The target was a DUF4926 domain-containing protein from Cyanobacteriota, and the sequence used may represent a single domain of it. Its binding site lay across several strands and their adjoining loops, where exposed hydrophobic side chains sat among acidic and other polar ones.

Target sequence: MSRVSDRPQTAVPSACHIQLAEVMELNDPNQAWQVRSGTVVLCRIVDGVQQCFFTAHAGEVIFGVPTQDSELVAIAIEPATITAIS

The binder was a nanobody (VHH) of 125 residues, starting from this sequence: EVQLVESGGGLVQPGGSLRLSCAASGFTFPHSGMSWVRQAPGKGLEWIGRILSRGTLSYNPSLKSLVTISRDNSKNTLYLQMNSLRAEDTATYYCAKREYRYDVETLILTASNYWGQGTTVTVSS

Backbone model:
């Protein structure tokens, strides 16, 4: 079953393999992710100033937020696999 | 290289409808969130909305009743459907992508906006 050709009736499979220094946006408040392997750091940008404030390891869940005044991202600081959870 | 090309603009009468398209290349479109913004003549940028890779939508509350954003990941194309257009909807419409880069040597996270040349919508009788 091609993931591109399927009509979404269920969640699209969404394991993401992210390499060192790759950045994933966390600006969907309806989406959470679980770290399956590796390590990501959560950072926000507020008025052009970055702040990295949390490190998530395997097993931990990271949540998206609405970012009307700031931007939230996850950055892989070693190769990581994360999966979307409902 | 990220490339975004908007099309579908033109002259439309008040109350009319129009669908804009954004052809994307140079990145993995099915994995990226995409946005629409507009700029009326002499005004600043106005955010219209965003669609994430799995279809989750967010809209500017003042425009939510007038616009619908959709995507076709098989064609690398983003759409903006506009209905019940008014003179104040006259603007150049851009699709946009926010790209983040992290430098492991400096520990600096940077963010850049990419958008195309835009497509102009004029609402006039």
């Amino acid at each position: 079953m091609s993931r591109v050709s399927d009509r979404p009736q269920t969640a699209v499979p969404s394991a993401c393999h992210i390499q060192l220094a790759e950045v994933m946006e966390l600006n969907d408040p309806n989406q959470a992710w679980q770290v399956r392997s590796g390590t990501v750091v959560l950072c926000r940008i507020v008025d052009g100033v970055q702040q990295c404030f949390f490190t998530a390891h395997a097993g931990e869940v990271i949540f998206g937020v609405p970012t009307q005044d700031s931007e939230l991202v996850a950055i892989a600081i070693e190769p990581a696999t994360i999966t979307a959870i409902s | 290289e990220v490339q975004l090309v908007e099309s579908g603009g033109g002259l439309v009468q008040p109350g009319g409808s129009l669908r804009l398209s954004c052809a994307a290349s140079g990145f993995t479109f099915p994995h990226s969130g995409m946005s629409w913004v507009r700029q009326a003549p002499g005004k600043g940028l106005e955010w219209i909305g965003r669609i994430l890779s799995r279809g989750t939508l967010s809209y500017n509350p003042s425009l939510k009743s007038l616009v619908t954003i959709s995507r076709d990941n098989s064609k690398n194309t983003l759409y903006l459907q506009m209905n019940s257009l008014r003179a104040e909807d006259t603007a150049t419409y851009y699709c946009a992508k926010r790209e983040y880069r992290y430098d492991v040597e400096t520990l600096i996270l940077t963010a850049s906006n990419y958008w195309g040349q835009g497509t102009t919508v004029t609402v006039s009788s």

All structures and outcomes here were computed, and none was measured in a laboratory. Numbering runs sequentially along each chain and follows no antibody scheme. Every mutation was made in the binder, and each variant was compared with its parent, the best design up to that point.

V104G removed a CDR3 side chain that had rested against target Leu20 and Ala21. Following this mutation, predicted binding to the target was reduced. The variant could not be placed reliably on the target. Glycine offers no hydrophobic side chain and makes a loop more flexible, and either effect may have contributed.

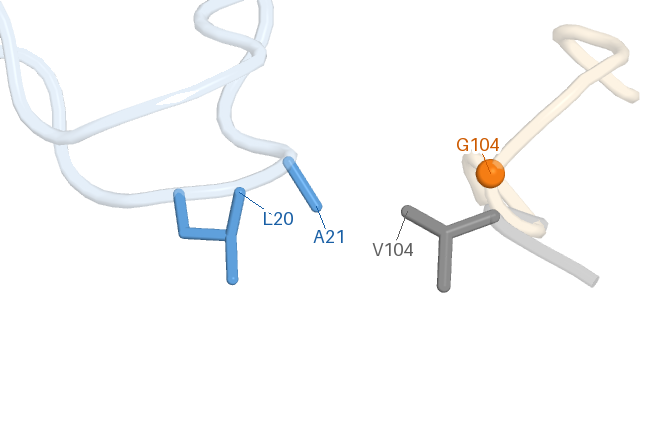
The V104G site beside target Leu20 and Ala21, with the old side chain in gray, the new residue in orange and target residues in blue. Here and below, any dashes link polar atoms that lie close in one sampled model; the text counts only contacts that most of the models share.

Y100K replaced a CDR3 tyrosine that lay against target Val23, Glu25, Ile45, Glu71 and Val73 and hydrogen-bonded to Glu71. The predicted affinity showed a decline from the parent. No dependable bound arrangement emerged. Lysine might seem a natural partner for the glutamates, but its flexible chain probably could not cover the hydrophobic residues as a ring did.

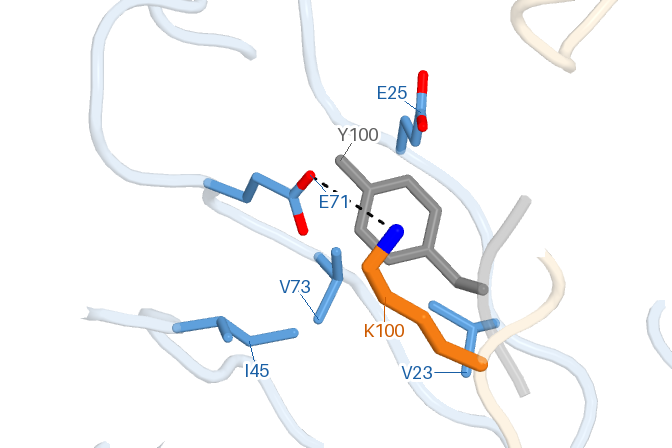
Y100K among target Val23, Glu25, Ile45, Glu71 and Val73.

S32H altered a CDR1 serine that had no consistent contact with the target. The result was predicted to be a tighter binder than the parent. His32 hydrogen-bonded to target Glu25, as did the backbones of binder His31 and Gly33. His31 also met target Met24, while binder Leu109 lost contact with target Val23. The longer side chain apparently helped to seat CDR1 along the target strand, and S32H was carried forward.

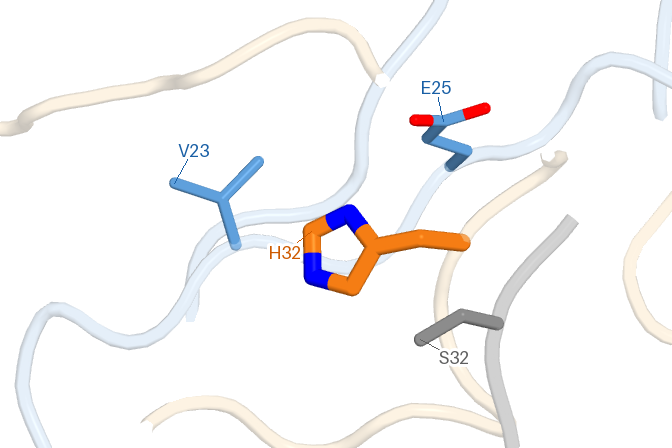
S32H with target Val23 and Glu25.

L52R put a positive charge in CDR2, where leucine had leaned on target Asn27 and Asp28. This variant was computed to bind more weakly than the parent. Its position on the target was uncertain, so no salt bridge to Asp28 could be established. A nearby acid does not guarantee a place for arginine, and leucine's compact nonpolar shape may have mattered more.

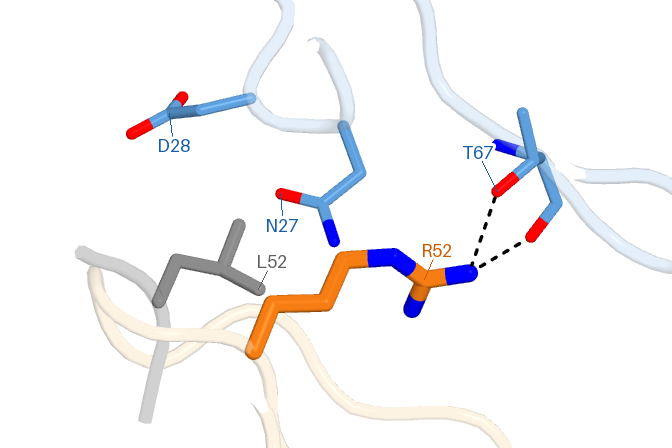
L52R with target Asn27, Asp28 and Thr67.

L109Q changed a CDR3 leucine whose side chain touched target Ile45 and Ile75 and whose backbone hydrogen-bonded to target Gln50. The variant's expected affinity sank far below the parent's. The prediction gave no trustworthy binding geometry. Glutamine is close to leucine in size, but its amide needs hydrogen-bond partners and was probably costly to bury against isoleucines.

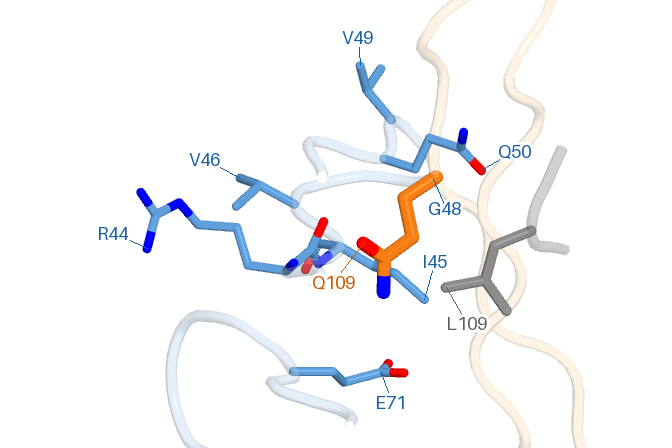
L109Q, laid onto the parent's pose, with target residues including Ile45, Val46 and Gln50.

H31L replaced a CDR1 histidine that contacted target Cys16 and Met24, hydrogen-bonded to Glu22 and paired backbone to backbone with Glu25. With this mutation, modelled binding was enhanced. The binder shifted, and Leu31 gave up the Glu22 bond but kept the other contacts and added target Ile18 and Trp33. Binder Pro30 reached target Pro13, binder His32 bonded to the backbone of target Val23, and binder Arg54 exchanged a bond to target Gln31 for a backbone bond to Asp28. Leucine probably suited this largely nonpolar patch better, and H31L joined the parent.

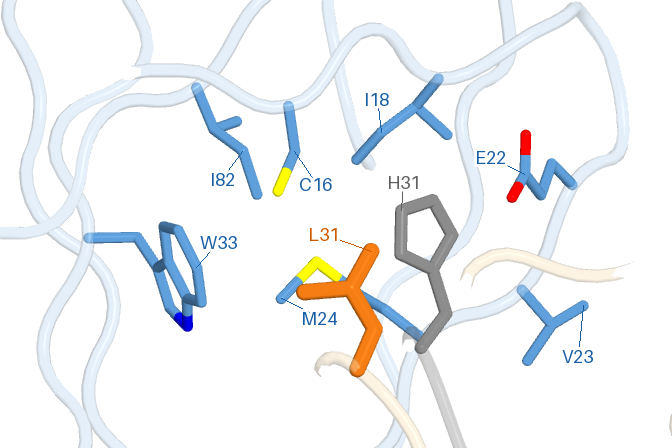
H31L with target residues including Cys16, Ile18, Glu22, Met24 and Trp33.

L52H placed an imidazole ring where the CDR2 leucine met target Asn27 and Asp28. Computed affinity declined relative to the parent. His52 still touched both residues, but binder Arg54 lost its backbone bond to target Asp28 and its packing against Asp28 and Asn30. The more polar, rigid side chain may have disturbed the seating of the surrounding loop.

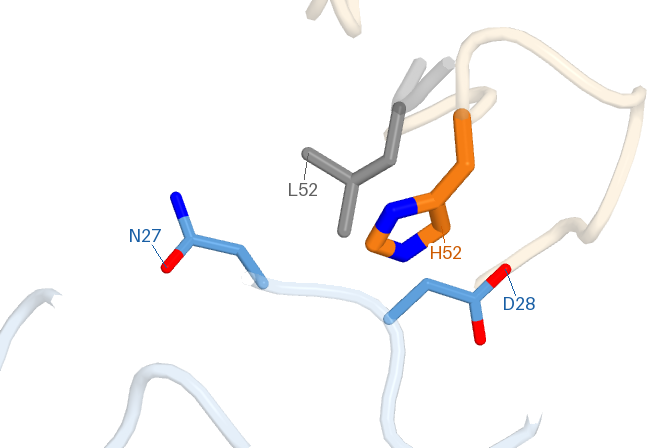
L52H beside target Asn27 and Asp28.

Y102M exchanged the CDR3 tyrosine that covered target Ala21 and Ile75 for methionine. The resulting nanobody was predicted to be a far looser binder than the parent. No well-defined complex was obtained. Since methionine is itself hydrophobic, the breadth and rigidity of the ring were probably important here.

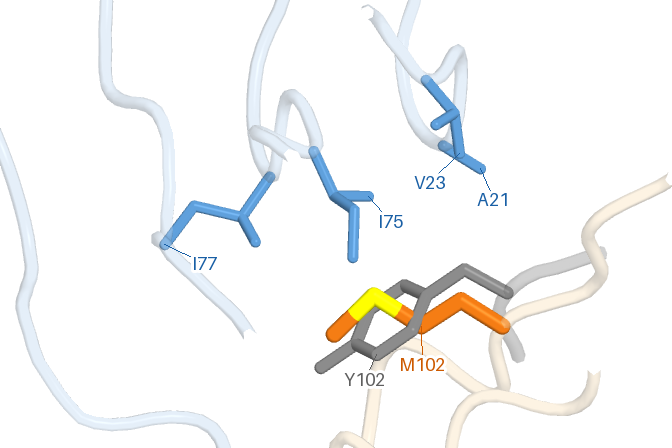
Y102M with target Ala21, Val23, Ile75 and Ile77.

Y100N put a small amide in place of the ring that spanned target Val23, Glu25, Ile45, Glu71 and Val73. This variant was modelled as binding much more weakly than the parent. Its contacts could not be assigned with confidence. Asparagine can form hydrogen bonds, but it was probably too short and too polar to cover this surface.

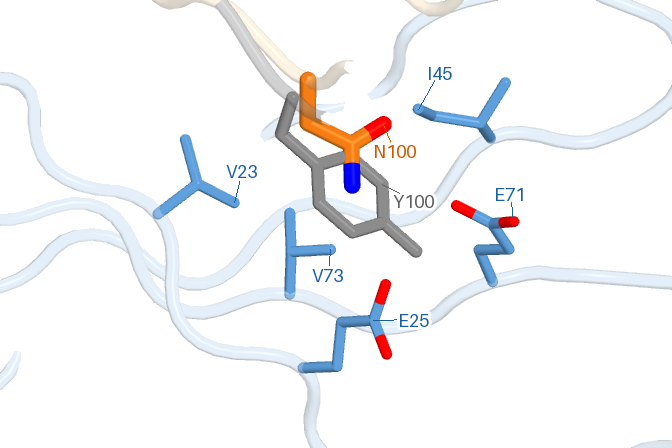
Y100N among target Val23, Glu25, Ile45, Glu71 and Val73.

Y100F removed only the hydroxyl of the same tyrosine, the hydrogen-bond partner of target Glu71. Predicted affinity stayed about level with the parent's. Phe100 lost that bond but retained all the packing, while binder His32 gained a bond to target Glu25 and the backbone of binder Thr56 gained one to target Asp28. Taken with the lysine and asparagine variants, this suggested that the ring mattered more than the hydroxyl. The parent kept Tyr100.

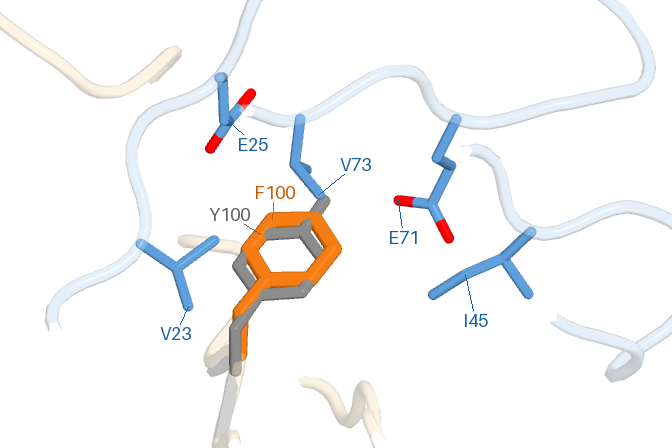
Y100F among target Val23, Glu25, Ile45, Glu71 and Val73.

R54G removed the side chain of a CDR2 arginine that touched target Val12, Asp28, Asn30 and Gln31 and bonded through its backbone to Asp28. Following this mutation, predicted binding was greatly enhanced. Gly54 kept only the backbone bond, and the backbone of binder Thr56 formed another to Asp28. In CDR1, Thr28 reached target Cys16 while Pro30 left target Pro13. Glycine may have relieved crowding or allowed a turn that presented the backbone better to the aspartate. R54G was carried forward.

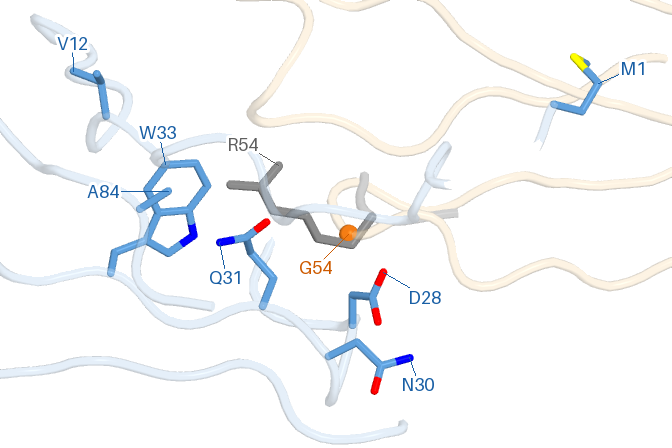
R54G with target residues including Val12, Asp28, Asn30 and Gln31.

S53K lengthened a CDR2 residue that had only grazed target Asp28 and Gln31. The computed affinity showed a steep decline from the parent. Lys53 reached target Met24 and Trp33 and bonded to the backbone of Glu25, and binder Tyr100 also gained a bond to Glu25. However, CDR1 lost the contacts of Thr28, Leu31 and His32 with target Cys16, Trp33 and Val23, respectively. The lysine probably intruded on the patch that CDR1 occupied, so its new contacts came at the expense of better ones.

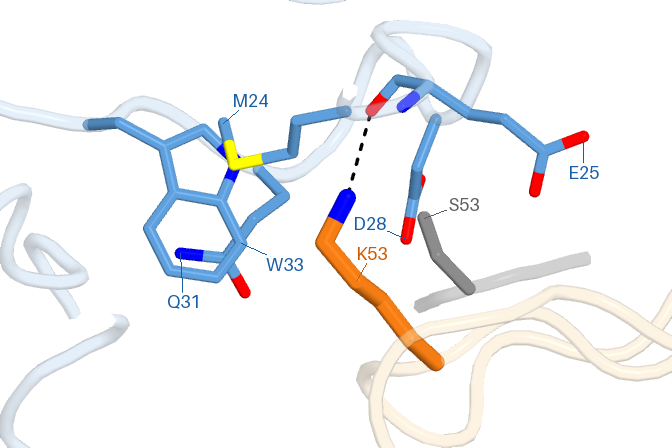
S53K with target Met24, Glu25, Asp28, Gln31 and Trp33.

Y100H substituted a smaller, more polar ring for the tyrosine lying over target Val23, Ile45, Val73 and the neighboring glutamates. The outcome was a predicted looser binder than the parent. His100 kept the hydrogen bond to target Glu71 but no longer packed against Ile45 or Glu71. Binder Leu109 gained contact with target Val23, and binder Leu31 lost its backbone pairing with target Glu25. Hydrophobic coverage again appeared to count for more than the bond to Glu71.

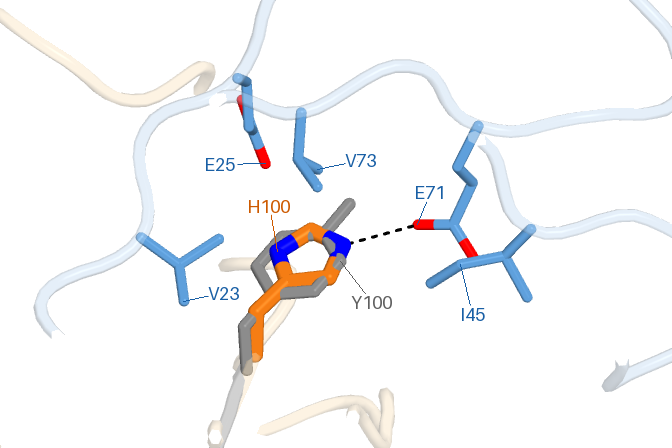
Y100H among target Val23, Glu25, Ile45, Glu71 and Val73.

H32F replaced the CDR1 histidine that hydrogen-bonded to the backbone of target Val23. This variant was expected to bind more weakly than the parent. Phe32 lay against target Glu25 without making that bond, and binder Tyr100 gained a bond to Glu25. A larger, nonpolar ring was probably a poor match for this polar spot.

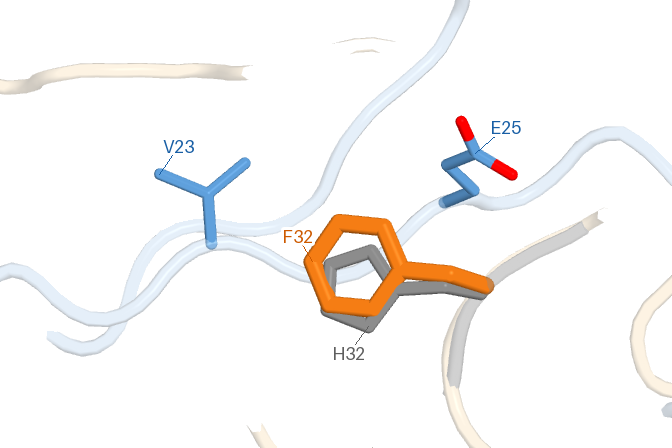
H32F beside target Val23 and Glu25.

H32Y put a hydroxyl-bearing ring in place of the same histidine, the partner of the target Val23 backbone. The variant's modelled affinity fell below the parent's. Tyr32 preserved the bond and pressed against target Glu25, to which binder Tyr100 again bonded. Loss of the Val23 bond therefore could not explain both results, and the bulk of a six-membered ring beside Glu25 was the likelier common cause.

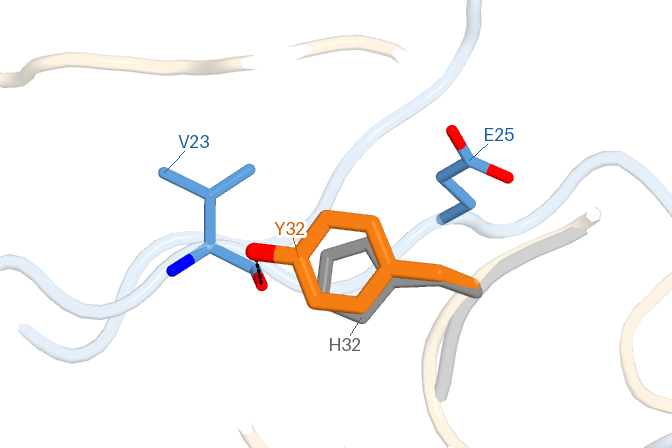
H32Y beside target Val23 and Glu25.

S53T added a methyl group to the CDR2 serine that brushed target Asp28 and Gln31. After this mutation, computed binding was enhanced. Thr53 made only glancing contact with target Glu25, Asp28, Gln31 and Trp33, so the contacts did not explain the gain. A small branched side chain may have steadied the loop without intruding as lysine seemed to. S53T was retained.

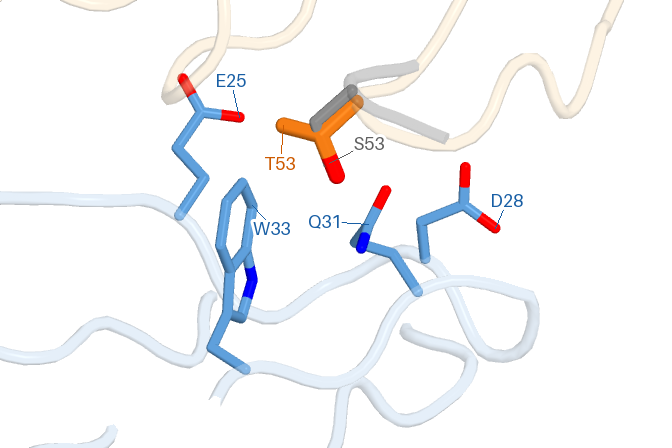
S53T with target Glu25, Asp28, Gln31 and Trp33.

P30M replaced a CDR1 proline that only just reached target Trp33. Predicted affinity showed no clear departure from the parent. Met30 settled against target Cys16 and Trp33, but binder Thr28 lost its own contact with Cys16. The gain and loss may have cancelled, and the parent kept Pro30.

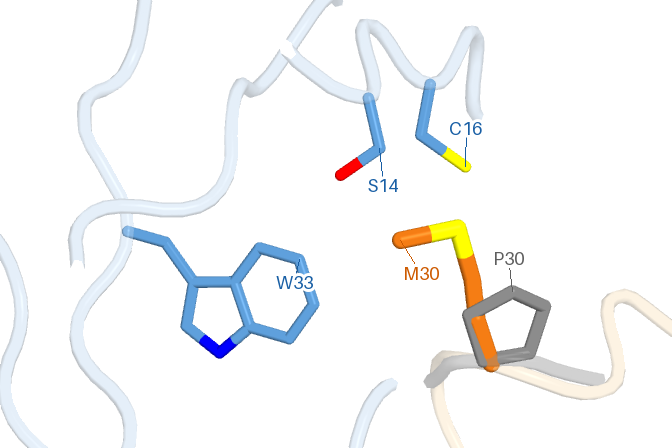
P30M with target Ser14, Cys16 and Trp33.

L109F enlarged the CDR3 leucine that sat on target Ile45 and Ile75 and bonded through its backbone to Gln50. The resulting design was predicted to be a looser binder than the parent. Phe109 touched all three target residues, but the backbone hydrogen bond was gone. The ring may have pushed the main chain out of position. Together with L109Q, this suggested a need for both nonpolar character and moderate size.

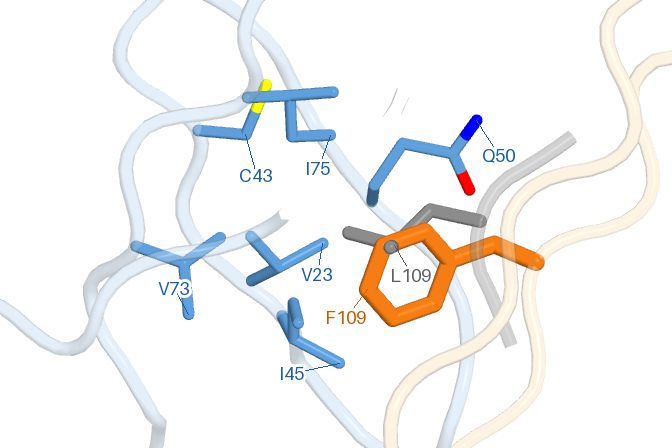
L109F with target Val23, Cys43, Ile45, Gln50, Val73 and Ile75.

The best design of the series was H31L+S32H+S53T+R54G. Its interface was modelled with confidence, and it was predicted to bind far better than the starting nanobody.

Final sequence: EVQLVESGGGLVQPGGSLRLSCAASGFTFPLHGMSWVRQAPGKGLEWIGRILTGGTLSYNPSLKSLVTISRDNSKNTLYLQMNSLRAEDTATYYCAKREYRYDVETLILTASNYWGQGTTVTVSS

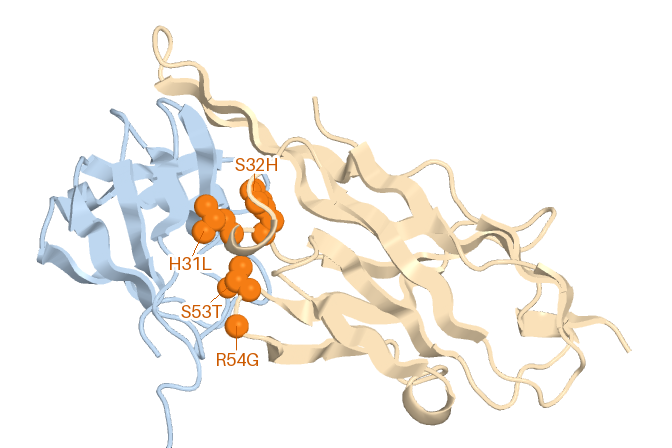
The whole final complex, with the target in pale blue, the binder in pale orange and the side chains that differ from the start as orange spheres.

Overall, the predictions favored a binder whose CDR3 covered the target's hydrophobic surface. This called for tyrosine or phenylalanine at binder position 100 over target Val23, Ile45 and Val73, tyrosine at 102 over target Ala21 and Ile75, valine at 104 against target Leu20 and Ala21, and leucine at 109 on target Ile45 and Ile75. Around this core, the backbones of binder Leu107 and Leu109 bonded to target Gln50, and binder Arg98 formed a salt bridge with target Glu71, although positions 98 and 107 were never varied.

In CDR1, the predictions favored leucine at 31 against target Cys16, Met24 and Trp33, and histidine at 32 beside the strand bearing target Val23 and Glu25, while position 30 accepted proline or methionine. In CDR2, they favored leucine at 52, threonine at 53 and glycine at 54, with the backbone of binder residues 54 to 56 hydrogen-bonding to target Asp28. They disfavored long positive side chains at 52, 53, 54 and 100 despite the nearby acids, larger rings at 32, rings at 52 and 109, and smaller or markedly more polar replacements in the hydrophobic core of the CDR3 contact.